# Binding the helical face of a DUF4332 protein

The target was a DUF4332 domain-containing protein from Cyanophyceae, and the chain modelled here may be only one domain of it. DUF marks a domain of unknown function.

Target sequence: MIRMRSTDSASSGNWAIAKLPGLKAADCDRLQGCGIKTTYQLLNQTRKPQGAEDLAAKLKISSHYVKKWAVLADLARIPGVGYQYCGLVLHCGVVSPQQLGQTQIQRFYPQLMRLCVSATRQTTVCPSRGDVVSWIQAAQCVKPLN

The site was formed mostly by helices. One stretch ran through S63, H64, Y65 and K68, another through G87, L88, L90, H91 and C92, and a third through Q111, R114, L115, V117, S118, A119 and T120. Loop residues P21, G22, S62, G93 and R121 completed it. It therefore offered greasy patches around L90, L115 and A119, with histidines and the positive charges of K68, R114 and R121 among them.

The binder was a 70-residue helical miniprotein.

Starting binder sequence: MTFEELLEKNKKKIKKSENPLDYLLKIKQKRFLKLSETEKFKKKSPEERFEILDELFNIAMEFYEKLQKQ

Backbone model:
């Protein structure tokens, strides 16, 4: 997520679950209590048939929260996107690496920058056009874990 | 008008679209961008702005799930 500016290097596409943007502390604790401490562990659970629904029932929350976290975790696998930008990508209406890989930079980049500037008030934390081209290319090579 | 009311007003258009989820999320984005032009919103921190954006997404997804059940 872009409001969580970071000097961390993105290395593996597998992040601590606490890094997911918008994940409240209580929900983070509940996930960790269920043995879900990384974004890959979340994806492994949610890729199963009914996996997101089963997890949501265990956590006693609506399944759309779990599905949102899973989409964020999936997007965060994309090199260059990571936990820093997966929220921005999601809020542009992109819900999978496959969808991102099929986007047209001419439509997507202006939309993304408008949203990023509106959300952060800081153009310096927003990705360059070249960064986003790289994301789209990288997304084309990412295989779904499900 | 609340975001929930805006979604309900657009219910038929969402259901008729080729991609209802995509259409719904575009309405959400437009709503956020309109909110971002207000003076009250301009005073909010980036964290508060993200919470608003995230809440709009949660509302949209709950609405979408209800549409899937009809």
């Amino acid at each position: 997520m872009i409001r969580m500016r970071s000097t961390d290097s993105a290395s593996s596409g597998n992040w601590a679950i606490a890094k997911l943007p918008g994940l409240k502390a209580a929900d983070c604790d509940r996930l960790q209590g269920c043995g879900i401490k990384t974004t890959y562990q979340l994806l492994n659970q949610t890729r199963k048939p009914q996996g997101a629904e089963d997890l949501a029932a265990k956590l006693k929350i609506s399944s759309h929260y779990v599905k949102k976290w899973a989409v964020l975790a999936d997007l965060a696998r994309i090199p260059g996107v990571g936990y820093q930008y997966c929220g921005l990508v999601l809020h542009c209406g992109v819900v999978s690496p496959q969808q991102l890989g099929q986007t047209q930079i001419q439509r997507f980049y202006p939309q993304l920058m408008r949203l990023c500037v509106s959300a952060t008030r800081q153009t310096t934390v927003c990705p360059s056009r070249g960064d986003v081209v790289s994301w789209i290319q990288a997304a084309q090579c990412v295989k779904p874990l499900n | 008008m609340t975001f929930e009311e805006l979604l309900e007003k657009n219910k038929k258009k969402i259901k008729k679209s080729e991609n209802p989820l995509d259409y719904l999320l575009k309405i959400k984005q437009k709503r956020f961008l309109k909110l971002s032009e207000t003076e009250k919103f301009k005073k909010k921190s980036p964290e508060e702005r993200f919470e608003i954006l995230d809440e709009l997404f949660n509302i949209a997804m709950e609405f979408y799930e209800k549409l899937q059940k009809q």

Its helices 2 and 4 made most of the contacts. Every structure here is a computed model, and every statement about binding is a prediction drawn from how that modelled interface was judged, not a measurement.

## 1. N58->S

N58, on binder helix 4, lay against target Y65 and hydrogen-bonded to target K68. The mutation put a shorter polar side chain there. N58->S was predicted to be destabilizing for binding, so the working design stayed as it was. S58 only grazed H64 and Y65, and the bond to K68 was gone. Serine was probably too small to replace what asparagine had offered. Some neighbors shifted too: binder D54 gained a hydrogen bond to H91, while M61 lost its contact with H64.

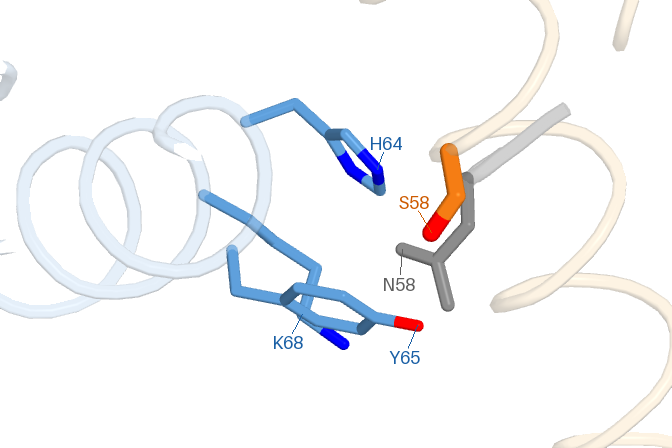
N58->S, with the old side chain in gray, the new one in orange, and target residues H64, Y65 and K68 in blue. These views use one predicted model apiece and draw its polar contacts as dashes; the text counts only contacts that most of the models share.

## 2. F32->K

F32, on helix 2, sat against L115, S118 and A119 of the target. The mutation replaced its aromatic ring with a long, positively charged chain. Against the working design, F32->K was predicted to lose on binding, and by a wide margin; it was not kept. The model gave no trustworthy placement for the complex, so there were no new contacts to read. The likely reason is that a charged lysine is a poor substitute for a greasy ring beside L115 and A119.

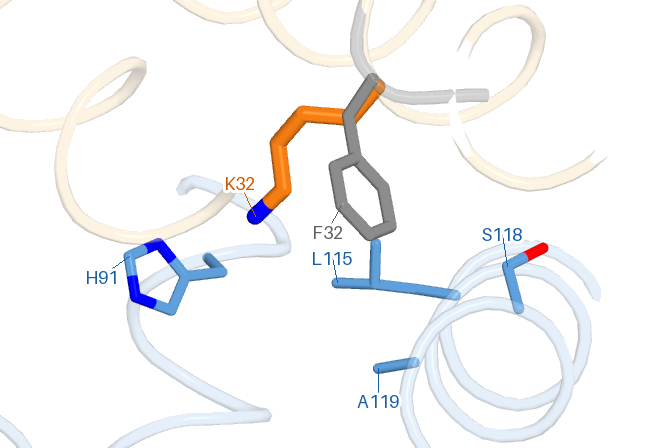
F32->K, laid onto the earlier design's pose, with target residues H91, L115, S118 and A119.

## 3. E48->Q

E48 stood near the start of helix 4 and had no lasting contact with the target. The mutation removed its negative charge and kept its size nearly unchanged. With E48->Q, the complex was predicted to form about as readily as before, and the working design was retained. Q48 made no lasting contact either, which fits a position that lies outside the interface.

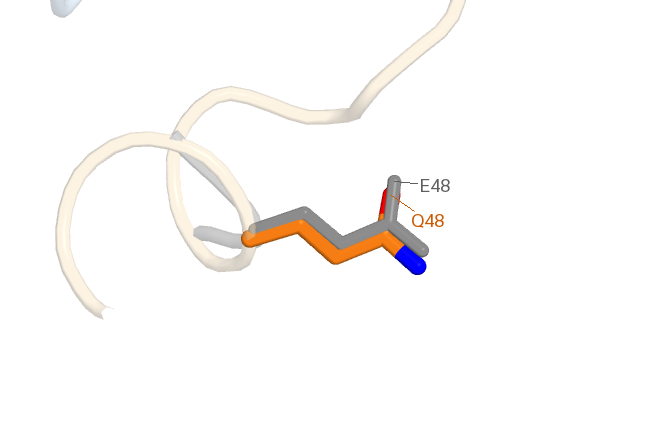
E48->Q, with no target residue close enough to be drawn.

## 4. L53->G

L53, on helix 4, nestled against target H91 and L115. The mutation stripped away the whole side chain. The resulting binder was predicted to be a much looser one than the working design, which therefore stood. Again the model did not settle on a reliable pose. Glycine offers nothing to fill the space against H91 and L115, and it also tends to loosen a helix; either effect, or both, could lie behind the predicted loss.

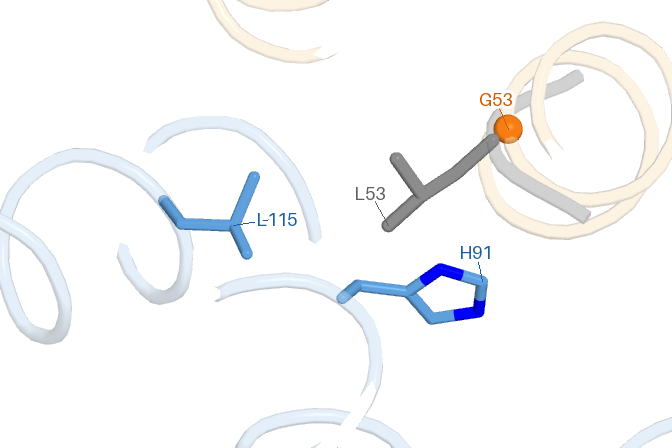
L53->G, laid onto the earlier design's pose, with target residues H91 and L115.

## 5. N58->R

This design returned to N58, which still touched Y65 and hydrogen-bonded to K68 of the target. The mutation brought in a long side chain with a positive charge. Introduced into the binder, N58->R gave a predicted affinity that was badly compromised, and it was dropped. R58 made only glancing contact with H64 and Y65, and the bond to K68 disappeared. Placing a positive charge near the positively charged K68 was probably unfavorable.

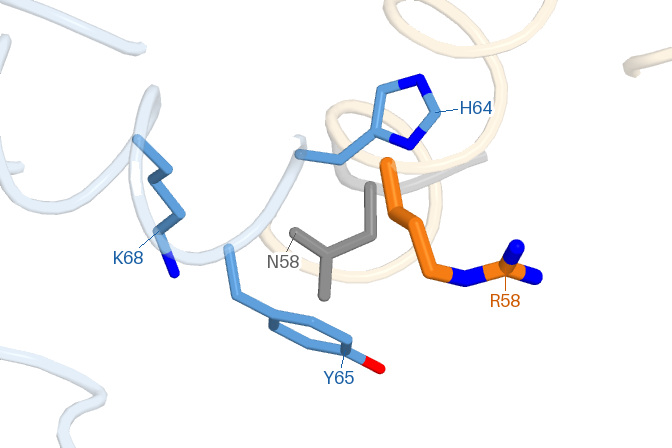
N58->R, with target residues H64, Y65 and K68.

## 6. F57->Y

F57, on helix 4, rested against K68, L90 and H91 of the target. The mutation kept the aromatic ring and added a hydroxyl group. With F57->Y in the binder, binding to the target was predicted to improve, and this became the working design. Y57 touched the same three residues, and neighboring N58 now reached H64 as well. A hydroxyl may suit a spot that mixes greasy L90 with polar K68 and H91, although the contacts alone do not account for the predicted gain.

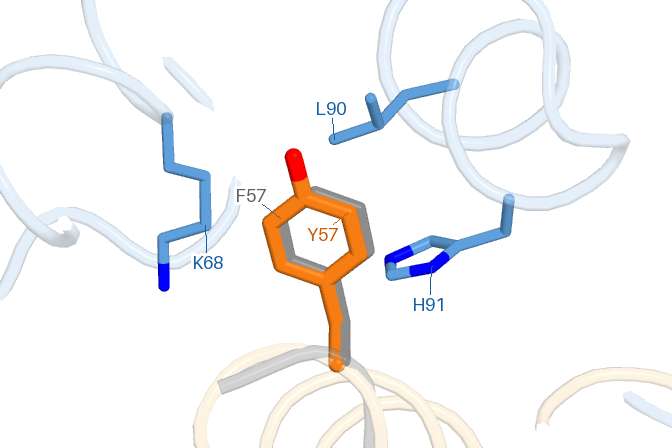
F57->Y, with target residues K68, L90 and H91.

## 7. N58->D

In the new working design, N58 touched target H64 and Y65 and hydrogen-bonded to K68. The mutation exchanged its neutral amide for a negatively charged acid of similar size. N58->D was predicted to be neutral for binding, and the working design kept its asparagine. D58 stayed against H64 and Y65 and formed a salt bridge with K68. The opposite charges suit each other, but the salt bridge probably offered little beyond the hydrogen bond it replaced.

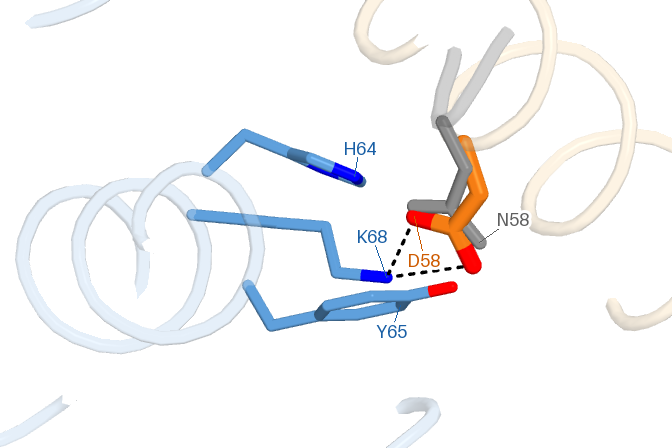
N58->D, with target residues H64, Y65 and K68.

## 8. K28->I

K28, on helix 2, hydrogen-bonded to target H91, both to its side chain and to its backbone. The mutation replaced this charged residue with a branched, greasy one that cannot make such bonds. Against the working design, K28->I was predicted to win on binding, and it was carried forward. I28 itself had no lasting contact with the target. Nearby, binder Q29 picked up a hydrogen bond to the backbone of H91, F50 met G87, and E62 bonded to S62. These shifts may have made up for the lost bonds, but the contacts do not clearly explain the predicted improvement.

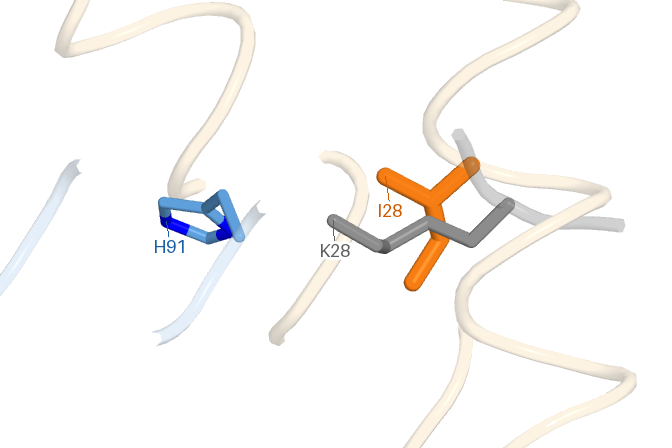
K28->I, with target residue H91.

## 9. L33->M

L33, on helix 2, leaned on target R114. The mutation exchanged it for methionine, which is also greasy but longer and more flexible. With L33->M, the complex was predicted to form about as readily, so the working design did not change. M33 touched L115 as well as R114. One greasy chain had replaced another, and the small extra contact was apparently worth little.

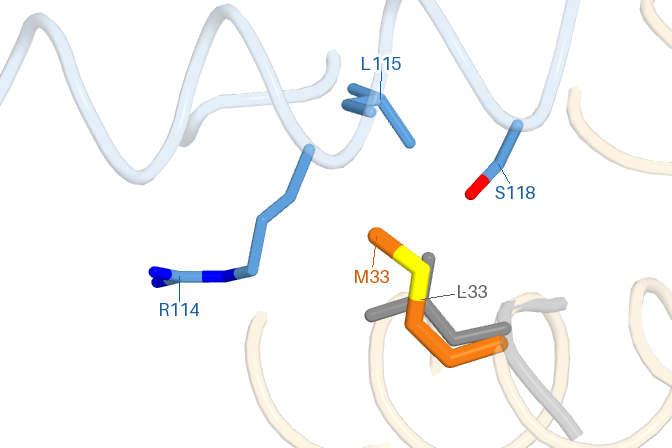
L33->M, with target residues R114, L115 and S118.

## 10. S36->G

S36, further along helix 2, made only slight contact with target S118. The mutation removed its small polar side chain. The resulting binder was predicted to be about as tight as the working design, which was retained. G36 still brushed S118 and nothing more. With so little contact to begin with, there was probably little to lose.

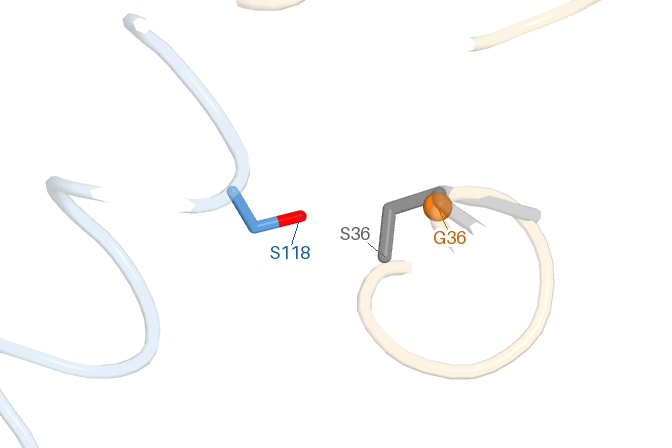
S36->G, with target residue S118.

## 11. Q29->T

Q29, on helix 2, hydrogen-bonded to the backbone of target H91 and to target Q111. The mutation put a shorter polar side chain in its place. Introduced into the binder, Q29->T gave a predicted affinity that was conserved, and the working design stayed. T29 made only light contact with H91 and L115, and both hydrogen bonds were gone. Those bonds, exposed to competition from water, may have contributed little.

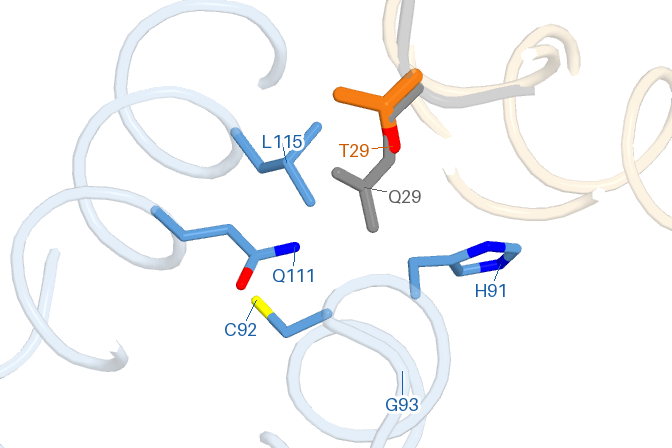
Q29->T, with target residues H91, C92, G93, Q111 and L115.

## 12. K42->E

K42, on the short helix 3, used its backbone, not its side chain, to hydrogen-bond to target R121. The mutation reversed the side chain's charge. With K42->E in the binder, binding to the target was predicted to stay about the same, and the lysine was kept. E42 merely skimmed R121, and the backbone bond was no longer present. A negative charge near an arginine might have been expected to help, but without a firm contact it seems to have had little effect.

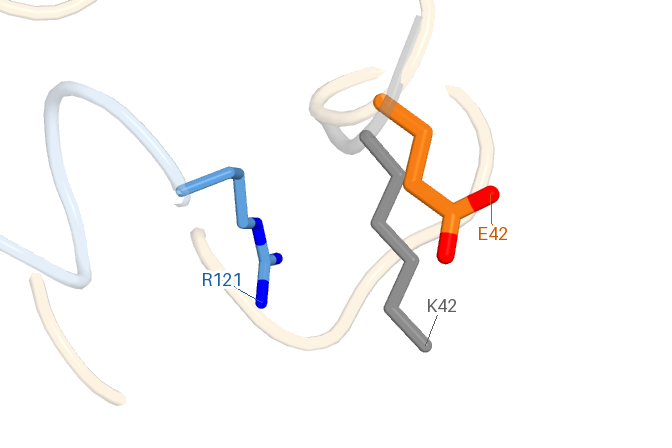
K42->E, with target residue R121.

## 13. L33->A

L33 came up again, still resting on target R114. This mutation cut the side chain back to a single methyl group. L33->A was predicted to be neutral for binding, and the working design was unchanged. A33 had no lasting contact with the target. As the loss of leucine's contact cost nothing noticeable in the prediction, that contact was probably a weak one.

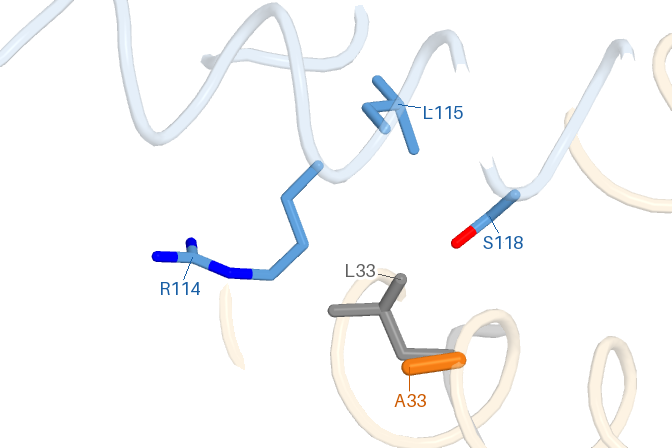
L33->A, with target residues R114, L115 and S118.

## 14. L33->Y

The third mutation at L33, whose one contact was target R114, introduced a large aromatic ring carrying a hydroxyl. Against the working design, L33->Y was predicted to win on binding, and it became the new working design. Y33 lay against R114, L115 and S118, and its side chain hydrogen-bonded to the backbone of L115. Elsewhere, binder D54 gained a hydrogen bond to H91, while Q29 lost its bond to Q111. Tyrosine's size and its polar hydroxyl together probably gave it contacts that leucine, methionine and alanine lacked.

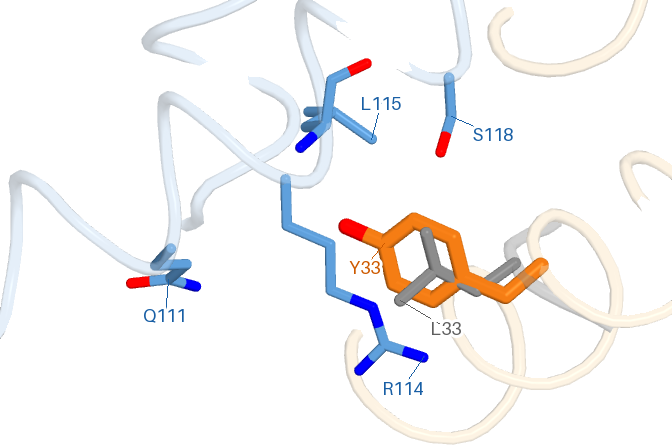
L33->Y, with target residues Q111, R114, L115 and S118.

## 15. L21->F

L21, near the start of helix 2, had no lasting contact with the target. The mutation put a larger aromatic side chain there. With L21->F, the complex was predicted to form about as readily, and the working design was retained. F21 did reach target V95, a greasy partner for a greasy ring. This single contact at the edge of the site was probably too small to matter.

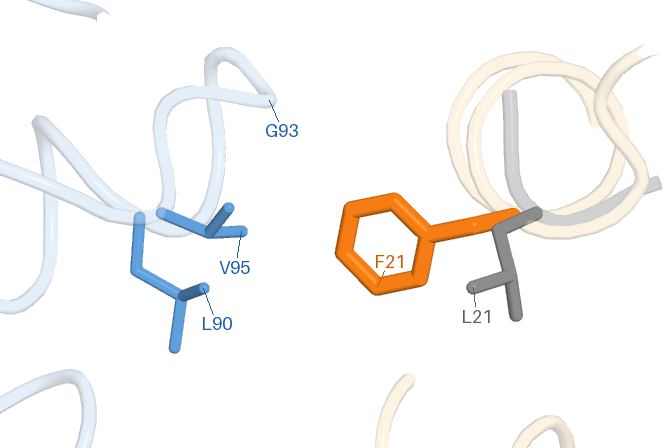
L21->F, with target residues L90, G93 and V95.

## 16. Q68->E

Q68, close to the end of helix 4, had no lasting contact with the target. The mutation added a negative charge at nearly the same size. The resulting binder was predicted to be about as tight as the working design, which did not change. E68 made no lasting contact either, so the added charge had no close partner.

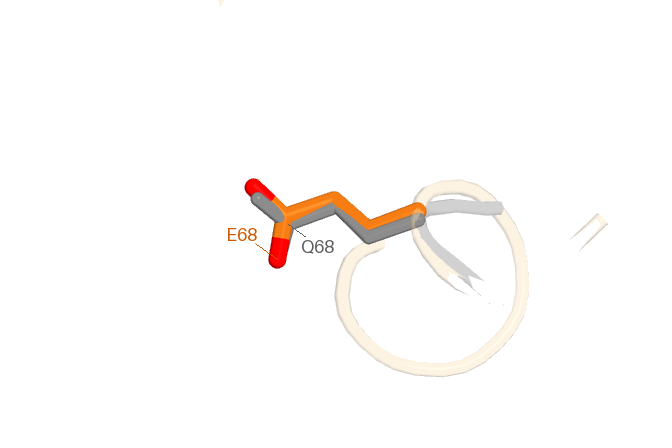
Q68->E, with no target residue close enough to be drawn.

## 17. K13->E

K13, on helix 1, also lay away from the target. The mutation turned its positive charge into a negative one. Introduced into the binder, K13->E gave a predicted affinity that was conserved, and the lysine stayed. E13 made no lasting contact, and even a full reversal of charge appears to count for little at this distance.

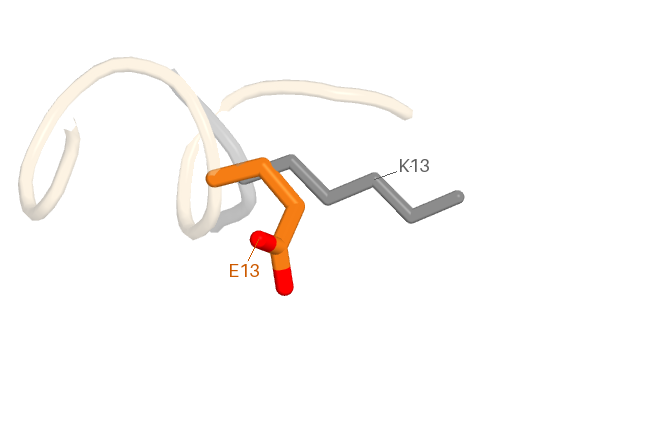
K13->E, with no target residue close enough to be drawn.

## The final design

The best design was the working design set by L33->Y, which combined F57->Y, K28->I and L33->Y. It was predicted to bind far better than the starting binder, and its modelled interface was a confident one.

Final binder sequence: MTFEELLEKNKKKIKKSENPLDYLLKIIQKRFYKLSETEKFKKKSPEERFEILDELYNIAMEFYEKLQKQ

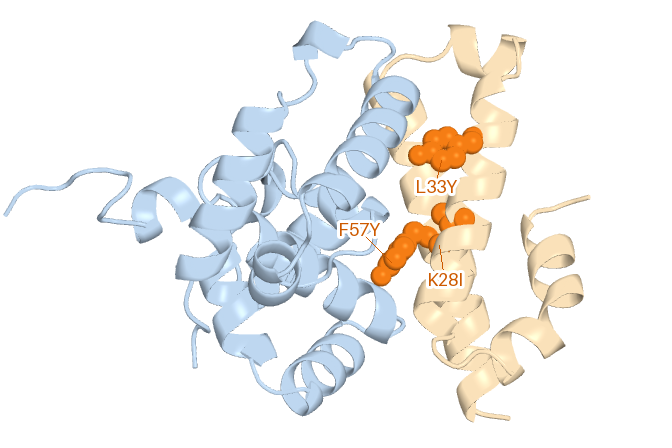
The whole final complex, with the target in pale blue, the binder in pale orange, and the side chains that differ from the start as orange spheres.

## What this target wants from a binder

The predictions favor a greasy core on the binder, set against H91, L115 and A119 of the target. F32 and L53 supplied it. Putting a charge at 32 or removing the side chain at 53 was predicted to be severely harmful, so both positions appear to call for substantial greasy side chains, though only one replacement was tried at each.

Around that core, tyrosine did well in the predictions. At 57 it kept the ring against K68, L90 and H91 and was predicted to improve on phenylalanine. At 33 it touched R114, L115 and S118 and bonded to the backbone of L115, whereas leucine, methionine and alanine were all predicted to be about equal to one another. Simply swapping or trimming the greasy chain at 33 brought no predicted gain.

Position 58 faces K68 and seems to need a compact side chain that can bond to it. Asparagine and aspartate were predicted to serve equally well, serine fell short, and arginine was much worse. The predictions favor avoiding a positive charge here.

Hydrogen bonds were not reliable guides by themselves. Losing those of K28 came with a predicted gain, and losing those of Q29 made no clear difference to the prediction. The predictions favor keeping isoleucine at 28, but the reason remains uncertain.

L25, R49, F50, D54, M61, E62 and E65 also touch the target in the final model. D54 pairs with K68, and E62 and E65 bond around S62, S63 and H64. None of them was mutated, so their importance is inferred from contacts alone. Positions 13, 48 and 68, away from the target, tolerated the changes tried, and the predictions give little reason to expect gains there.